The starting design is an antibody Fv set against a DUF2787 domain-containing protein from Gammaproteobacteria. Its heavy chain covers a group of aspartate-rich target loops, while its light chain rests on neighbouring helices and strands. Every structure and outcome here is a computed prediction, untested by experiment.

Target: MPVKASMISFAHSCLPVSKGFQKCLAQTLNQHHEDLANHITLNFRDKNYSATNGGFHPVEIALQKMEGTHYSILYITDFSYCGGPYPELERDVDFDIGNGMAFSRYGGWQSIREPLMAELYELWQSNFVAYVDMDAYDEIKVSSH

Starting design: VH: QVQLQESGPGLVKPSETLSLTCTVSGFSVTDYFLHWVRQAPGKGLEWLGVISRSGITHYNTPFTSRLTISVDTSKNQFSLKLSSVTAADTAVYYCARSSGLILDHWGQGTLVTVSS VL: EIVLTQSPDFQSVTPKEKVTITCRASQSVYIFLHWYQQKPDQSPKLLIKHASESVSGIPSRFSGSGSGTDFTLTINSLEAEDAATYYCQQSLFLPPTFGQGTKLEIK

Numbering runs sequentially along each chain. Binder residues are marked heavy or light, and unmarked residues belong to the target. Heavy F33, heavy I56 and light L94 surround M134, heavy R53 pairs with D46 and D138, and light Y30 lies against a patch around V93 and L120. Each mutant is built on the best design so far, the reference, and compared with it.

## Heavy 100, light 30 and 53

Heavy G100 grazes G55, F56 and Y131, light Y30 rests against V93, S104, Y106 and L120, and light E53 brushes Y81. Would heavy G100→W + light Y30→N + light E53→F mature affinity?

No, predicted affinity erodes sharply. No reliable pose emerges, so contacts cannot tell us which change is responsible.

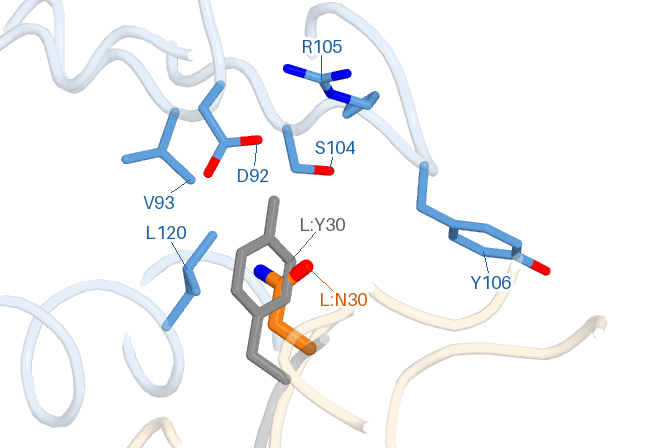
Light Y30→N with V93, S104, Y106 and L120, showing the old side chain in gray, the new in orange and target residues in blue. The close-ups each come from a single predicted structure, whose polar contacts are dashed; a bond that most other predictions lack is treated as absent in the text.

## Light 30 and 91

Light Y30 covers that same patch, while light S91 just reaches N127 and Y131. What does light Y30→A + light S91→L do to affinity?

It lowers predicted affinity greatly. The alanine only grazes D92 and Y106, and although the leucine's backbone hydrogen-bonds to Y131, the pose shifts and heavy R53 loses D46. The damage seems to spread across both chains.

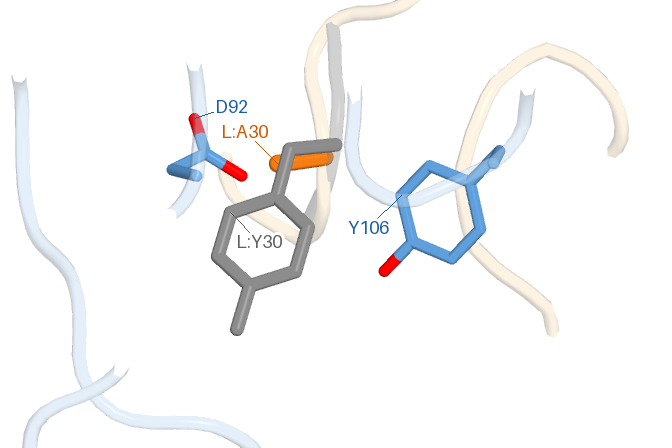
Light Y30→A near D92 and Y106, with the old binder laid onto the new pose.

## Heavy 33, light 28 and 30

Heavy F33 sits against F56, M134 and A136, light S28 skims E119 and L123, and light Y30 holds its patch. Is heavy F33→Y + light S28→L + light Y30→E worth making?

Probably not, since binding is predicted to fall steeply. The complex has no dependable pose. A carboxylate may suit V93 and L120 poorly, but that change is not isolated.

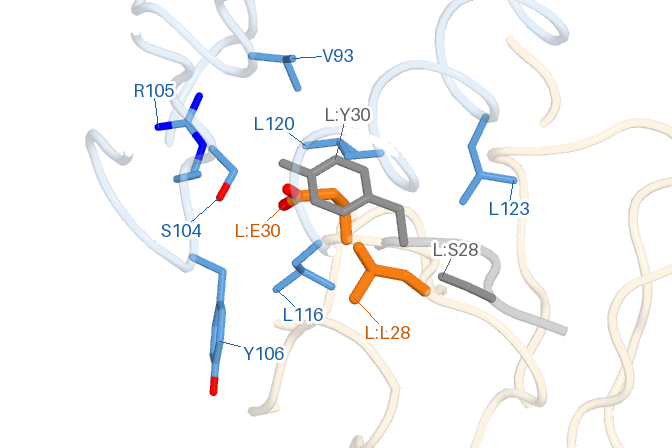
Light Y30→E and light S28→L with V93, Y106, L120 and L123.

## Heavy 33 and 99

Heavy S99 touches G54 and hydrogen-bonds to the N53 backbone, while heavy F33 meets F56, M134 and A136. Which way does affinity move with heavy F33→Y + heavy S99→T?

Far downward, in the prediction, and the binder's placement becomes uncertain. Both additions are small, so one of these sites may have little room to spare.

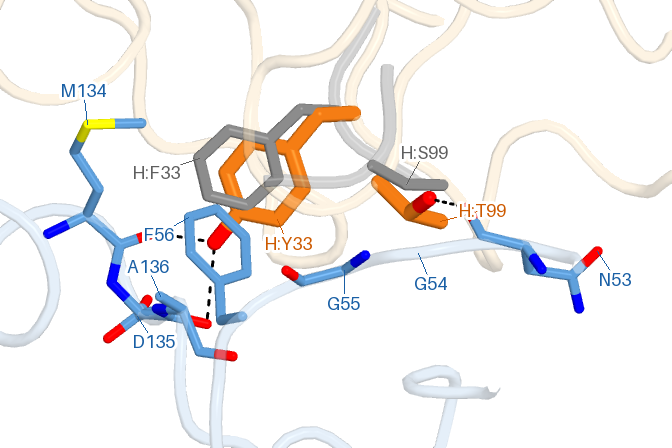
Heavy F33→Y and heavy S99→T with N53, G54, F56 and M134.

## Heavy 56 and light 28

Heavy I56 leans on M134 and D135, and light S28 lies at the rim by E119 and L123. Does the Fv bind better with heavy I56→Q + light S28→N?

No, it is predicted to bind much worse. Without a trustworthy pose, lost packing against M134 is only a guess at the cause.

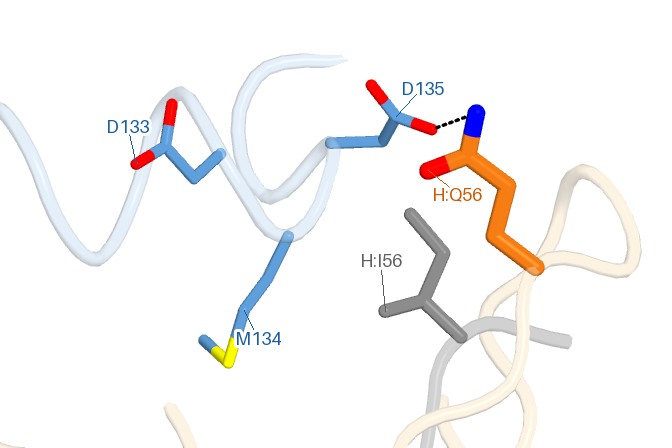
Heavy I56→Q beside D133, M134 and D135.

## Light 30 and 50

Light Y30 spans V93, S104, Y106 and L120, and light H50 brushes H57. If light Y30→K + light H50→N were the only difference, would binding stay the same?

No, computed binding drops a long way. The lysine forms a salt bridge with D92, but the asparagine makes no lasting contact, heavy L101 leaves F56, and light L92 leaves L123 and N127. A new charge pair apparently cannot repay the lost packing. The start remains the reference.

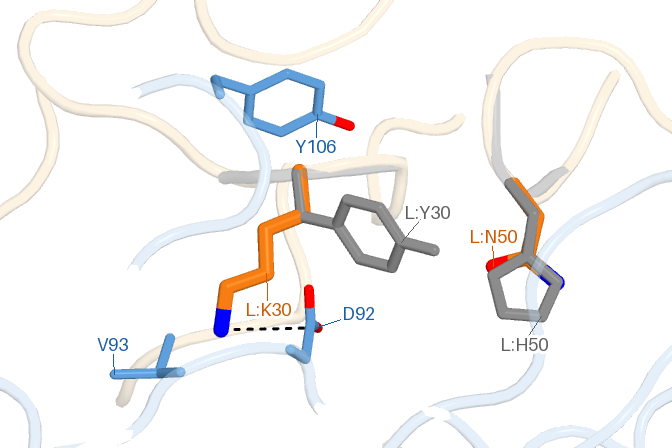
Light Y30→K and light H50→N with D92, V93 and Y106, the old binder overlaid on the new pose.

## Heavy 53, 56 and 104

Heavy R53 bridges D46 and D138 and bonds to the A136 backbone. Heavy I56 contacts M134 and D135, and heavy D104 grazes N53. Would heavy R53→K + heavy I56→K + heavy D104→N count as affinity maturation?

Yes, predicted affinity improves, and this mutant becomes the reference. Heavy K53 keeps the salt bridges, and heavy N104 still only grazes N53. Heavy K56 preserves the packing while adding a salt bridge to D135 and a hydrogen bond to the D133 backbone. Heavy S52 and heavy H58 also engage M134, though light Y30 loses Y106. Lysine's hydrocarbon stem and charged tip plausibly suit a methionine flanked by acids, but the credit belongs to the set.

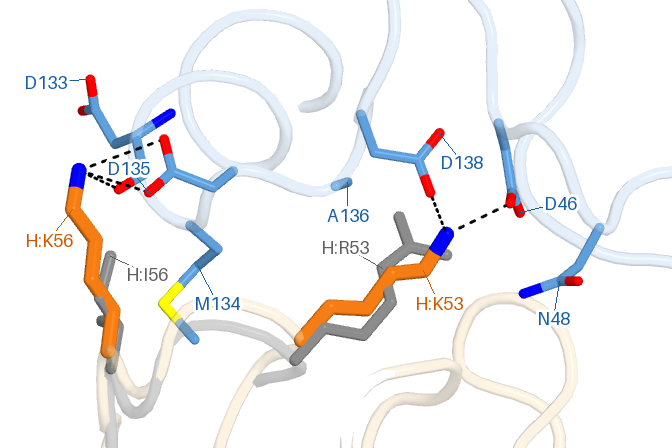
Heavy R53→K and heavy I56→K with D46, D133, M134, D135 and D138.

## Heavy 58 and light 94

Heavy H58 now rests on M134, which light L94 only skims. What does heavy H58→K + light L94→I do to affinity?

It raises modelled affinity, and both changes join the reference. Heavy K58 stays on M134, and light I94 packs against both M134 and Y131. Light F32 reaches H57, and the light L92 backbone bonds to Y131. Isoleucine's branching may fit this surface better, while lysine may favor the acidic surroundings.

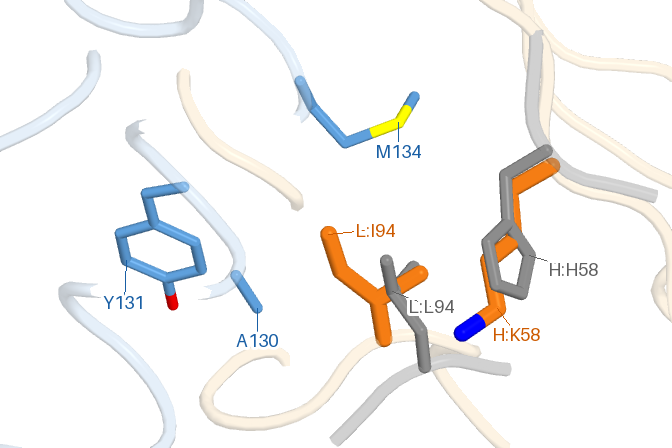
Light L94→I and heavy H58→K with A130, Y131 and M134.

## Heavy 32 and 56, light 30

Heavy Y32 touches N48 and bonds to N53, and heavy K56 engages D133 through D135. Light Y30 meets V93 and L120 and bonds to the R105 backbone. Is heavy Y32→H + heavy K56→R + light Y30→M worth it?

Probably not, as weaker binding is expected. Arginine reproduces the lysine's contacts, but histidine scarcely reaches N48 and methionine keeps only L120. Losing the tyrosines is the likelier cost.

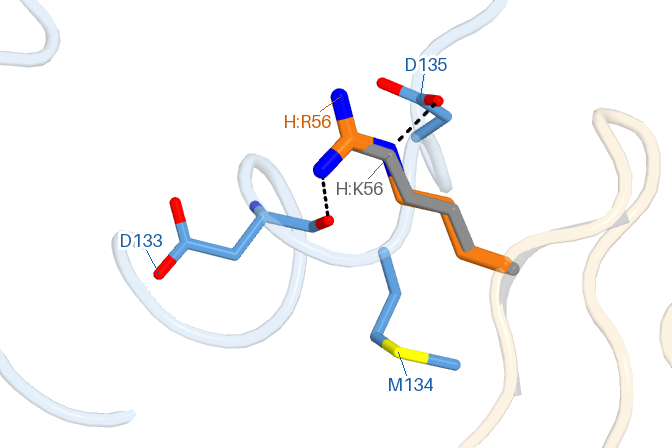
Heavy K56→R beside D133, M134 and D135.

## Heavy 50 and 52

Heavy V50 brushes M134, while heavy S52 packs against it and bonds to its backbone. Where does affinity go with heavy V50→I + heavy S52→W?

Steeply downward, by prediction. Both new residues keep those contacts, yet heavy K56 and heavy K58 lose their packing on M134, and light L92 loses its bond to Y131. The bulky indole probably crowds out its neighbours.

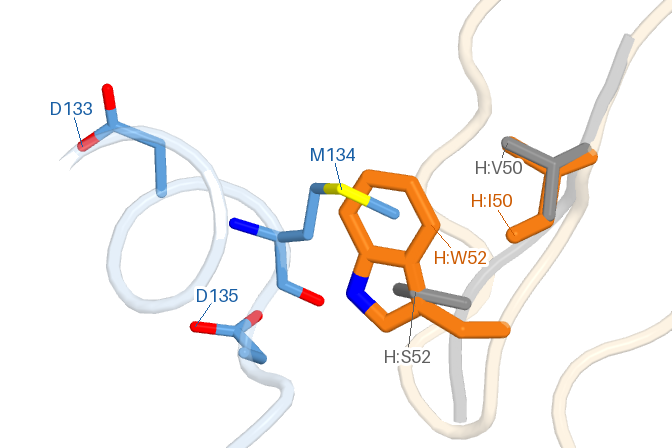
Heavy S52→W and heavy V50→I with D133, M134 and D135.

## Heavy 52 and 57

Heavy S52 holds M134 as before, and heavy T57 hardly reaches it. Is binding better with heavy S52→T + heavy T57→L?

No, it is predicted to be about the same, so the reference stands. Threonine packs against M134 without the hydrogen bond, leucine has no stable contact, and light L92 and light I94 lose contacts with Y131. The contacts do not explain why these losses cost so little.

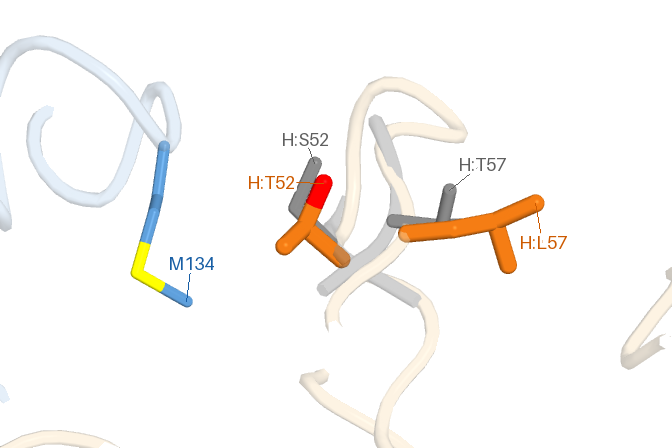
Heavy S52→T and heavy T57→L near M134.

## Light 31 and 92

Light I31 lies on Y106. Light L92 touches N127 and bonds through its backbone to N127 and Y131. With light I31→T + light L92→N as the only difference, would binding be unchanged?

No, predicted binding increases, and this pair is carried forward. Light N92 packs against L123 and N127 and hydrogen-bonds to N127, while light T31 lets go of the target. An amide may suit this partly polar helix face, though neither change is tested alone.

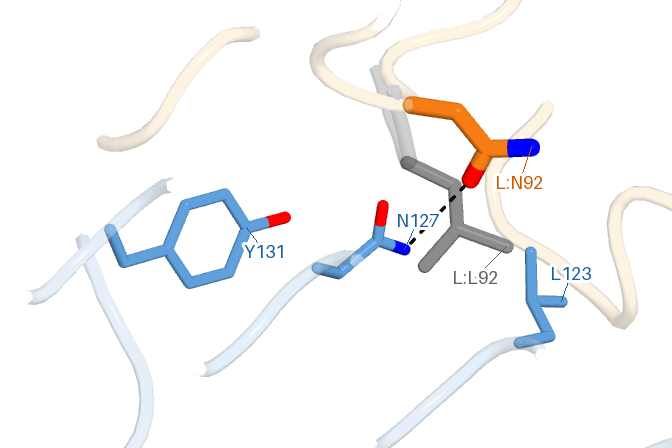
Light L92→N with L123, N127 and Y131.

## Heavy 50 and 53

Heavy V50 skims M134, while heavy K53 pairs with D46 and D138 and bonds to the A136 backbone. Would heavy V50→T + heavy K53→N mature affinity?

No, computed affinity erodes badly. Threonine skims M134 as valine did, but asparagine merely brushes D135 and D138. A short, neutral side chain cannot make the salt bridges, which probably explains the loss.

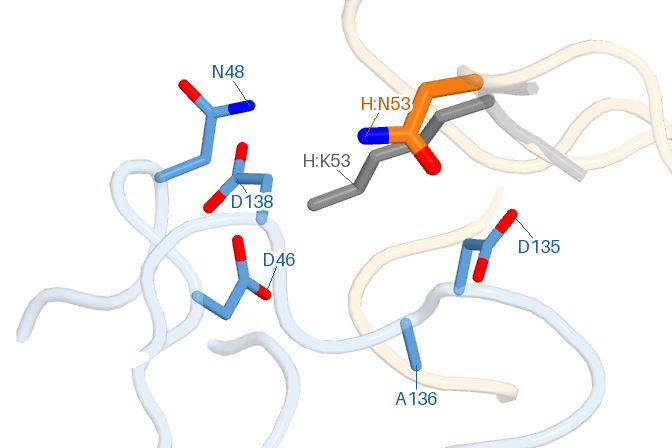
Heavy K53→N with D46, D135, A136 and D138.

## Heavy 54 and light 93

Heavy S54 touches and hydrogen-bonds to D135, and light F93 grazes N127. What does heavy S54→M + light F93→L do to affinity?

It lowers predicted affinity. Methionine keeps the packing but loses the bond, leucine only brushes S126 and N127, and light Y30 loses its bond to R105. D135 may prefer a small hydroxyl partner here.

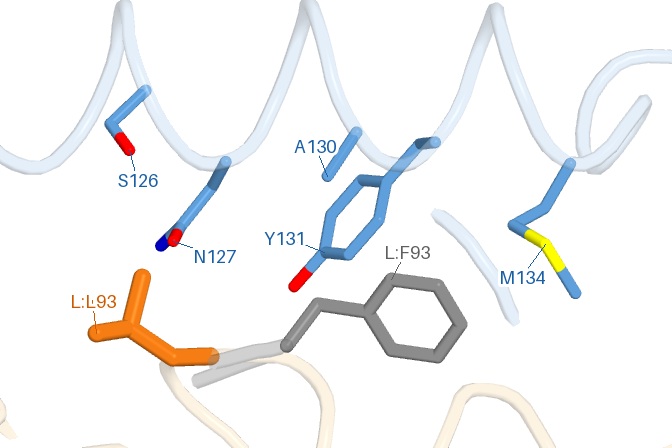
Light F93→L with S126, N127 and Y131.

## Heavy 33 and 99 revisited

Heavy F33 still meets F56, M134 and A136, and heavy S99 still holds G54 and the N53 backbone. Is heavy F33→Y + heavy S99→D worthwhile?

Probably not, because binding is predicted to fall. Both keep their packing, tyrosine adds a bond to the M134 backbone, and aspartate bonds to the backbone of G55 instead of N53. Light-chain hydrogen bonds rearrange, and heavy L101 leaves F56. The larger side chains may disturb the fit more than their new bonds help.

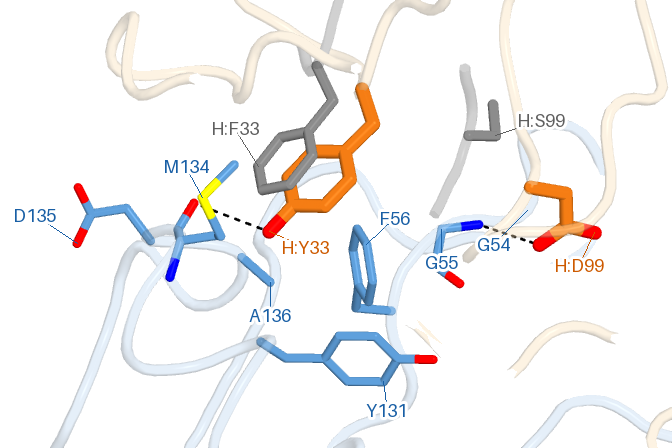
Heavy F33→Y and heavy S99→D with G54, G55, F56 and M134.

## Heavy 34 and 56, light 30

Heavy L34 has no regular target contact, and heavy K56 engages D133 through D135. Light Y30 meets V93, S104, L120 and the R105 backbone. Which direction does affinity take with heavy L34→R + heavy K56→S + light Y30→F?

Sharply downward, as modelled. Serine offers only a hydrogen bond to D135, and phenylalanine settles on E119, L120 and L123, without the R105 bond. Both losses could matter, and arginine at a normally buried position may also unsettle the heavy domain.

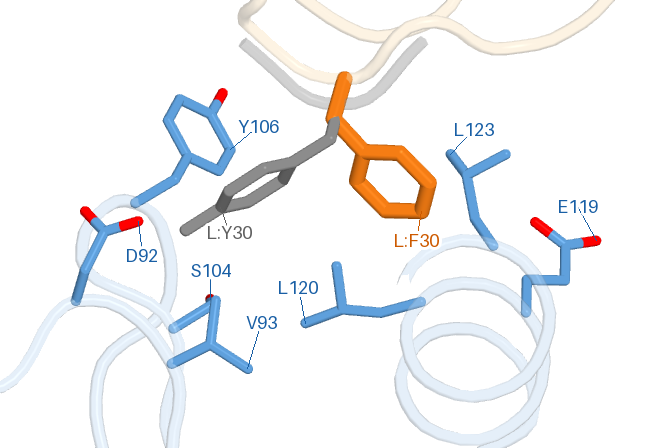
Light Y30→F with V93, S104, E119, L120 and L123.

## Heavy 56 and 101, light 30

Heavy L101 rests on F56, with heavy K56 and light Y30 placed as before. Does the Fv bind better with heavy K56→S + heavy L101→F + light Y30→F?

No, predicted binding is far worse. Serine hardly reaches M134 and D135, heavy F101 trades F56 for Y131 and M134, and light F30 lies on L116, L120 and L123. The changes shared with the previous mutant suggest that the lysine, the tyrosine's hydroxyl, or both matter.

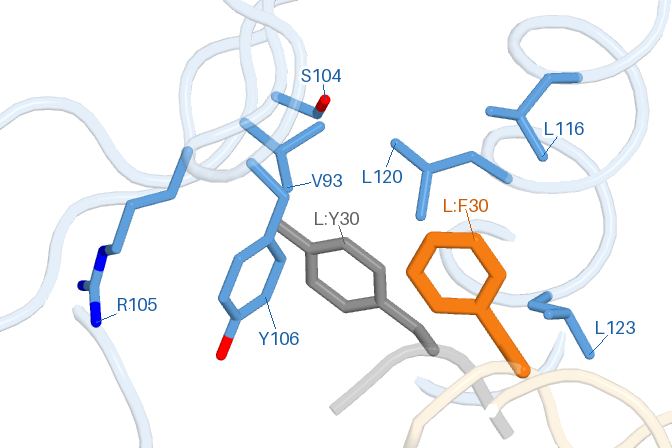
Light Y30→F with V93, R105, L116, L120 and L123.

## What this target wants

The best design is the reference formed when light I31→T + light L92→N joins heavy R53→K + heavy I56→K + heavy D104→N and heavy H58→K + light L94→I. It is predicted to bind far better than the start, with a confidently modelled interface.

Final design: VH: QVQLQESGPGLVKPSETLSLTCTVSGFSVTDYFLHWVRQAPGKGLEWLGVISKSGKTKYNTPFTSRLTISVDTSKNQFSLKLSSVTAADTAVYYCARSSGLILNHWGQGTLVTVSS VL: EIVLTQSPDFQSVTPKEKVTITCRASQSVYTFLHWYQQKPDQSPKLLIKHASESVSGIPSRFSGSGSGTDFTLTINSLEAEDAATYYCQQSNFIPPTFGQGTKLEIK

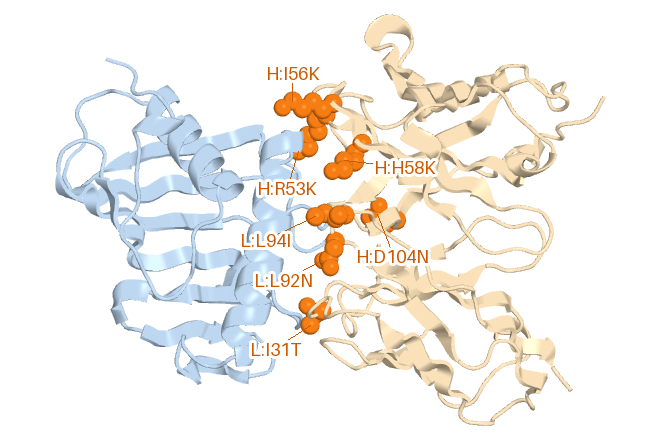
The final complex, with the target pale blue, the binder pale orange and side chains that differ from the start as orange spheres.

The predictions favor long, positive side chains facing the target's acids: lysine at heavy 53 for D46 and D138, and at heavy 56 for D135 and the D133 backbone. Around M134 they favor close packing from heavy F33 and heavy K58, with small hydroxyl residues at heavy 52 and 54. Heavy D31, heavy Y32, heavy S99 and heavy L101 hold the stretch from N48 to F56.

On the light chain, they favor tyrosine at 30, which combines packing on V93 and L120 with a bond to the R105 backbone, and asparagine at 92 against N127.

They disfavor bulk at heavy 52, short neutral residues at heavy 53 or 56, and enlarging heavy 33 and 99. Every mutant that replaces light Y30 also fares worse. Because changes always come in groups, these preferences are inferences about single positions, but they repeatedly suggest that a new polar contact is a poor trade when the surrounding packing gives way.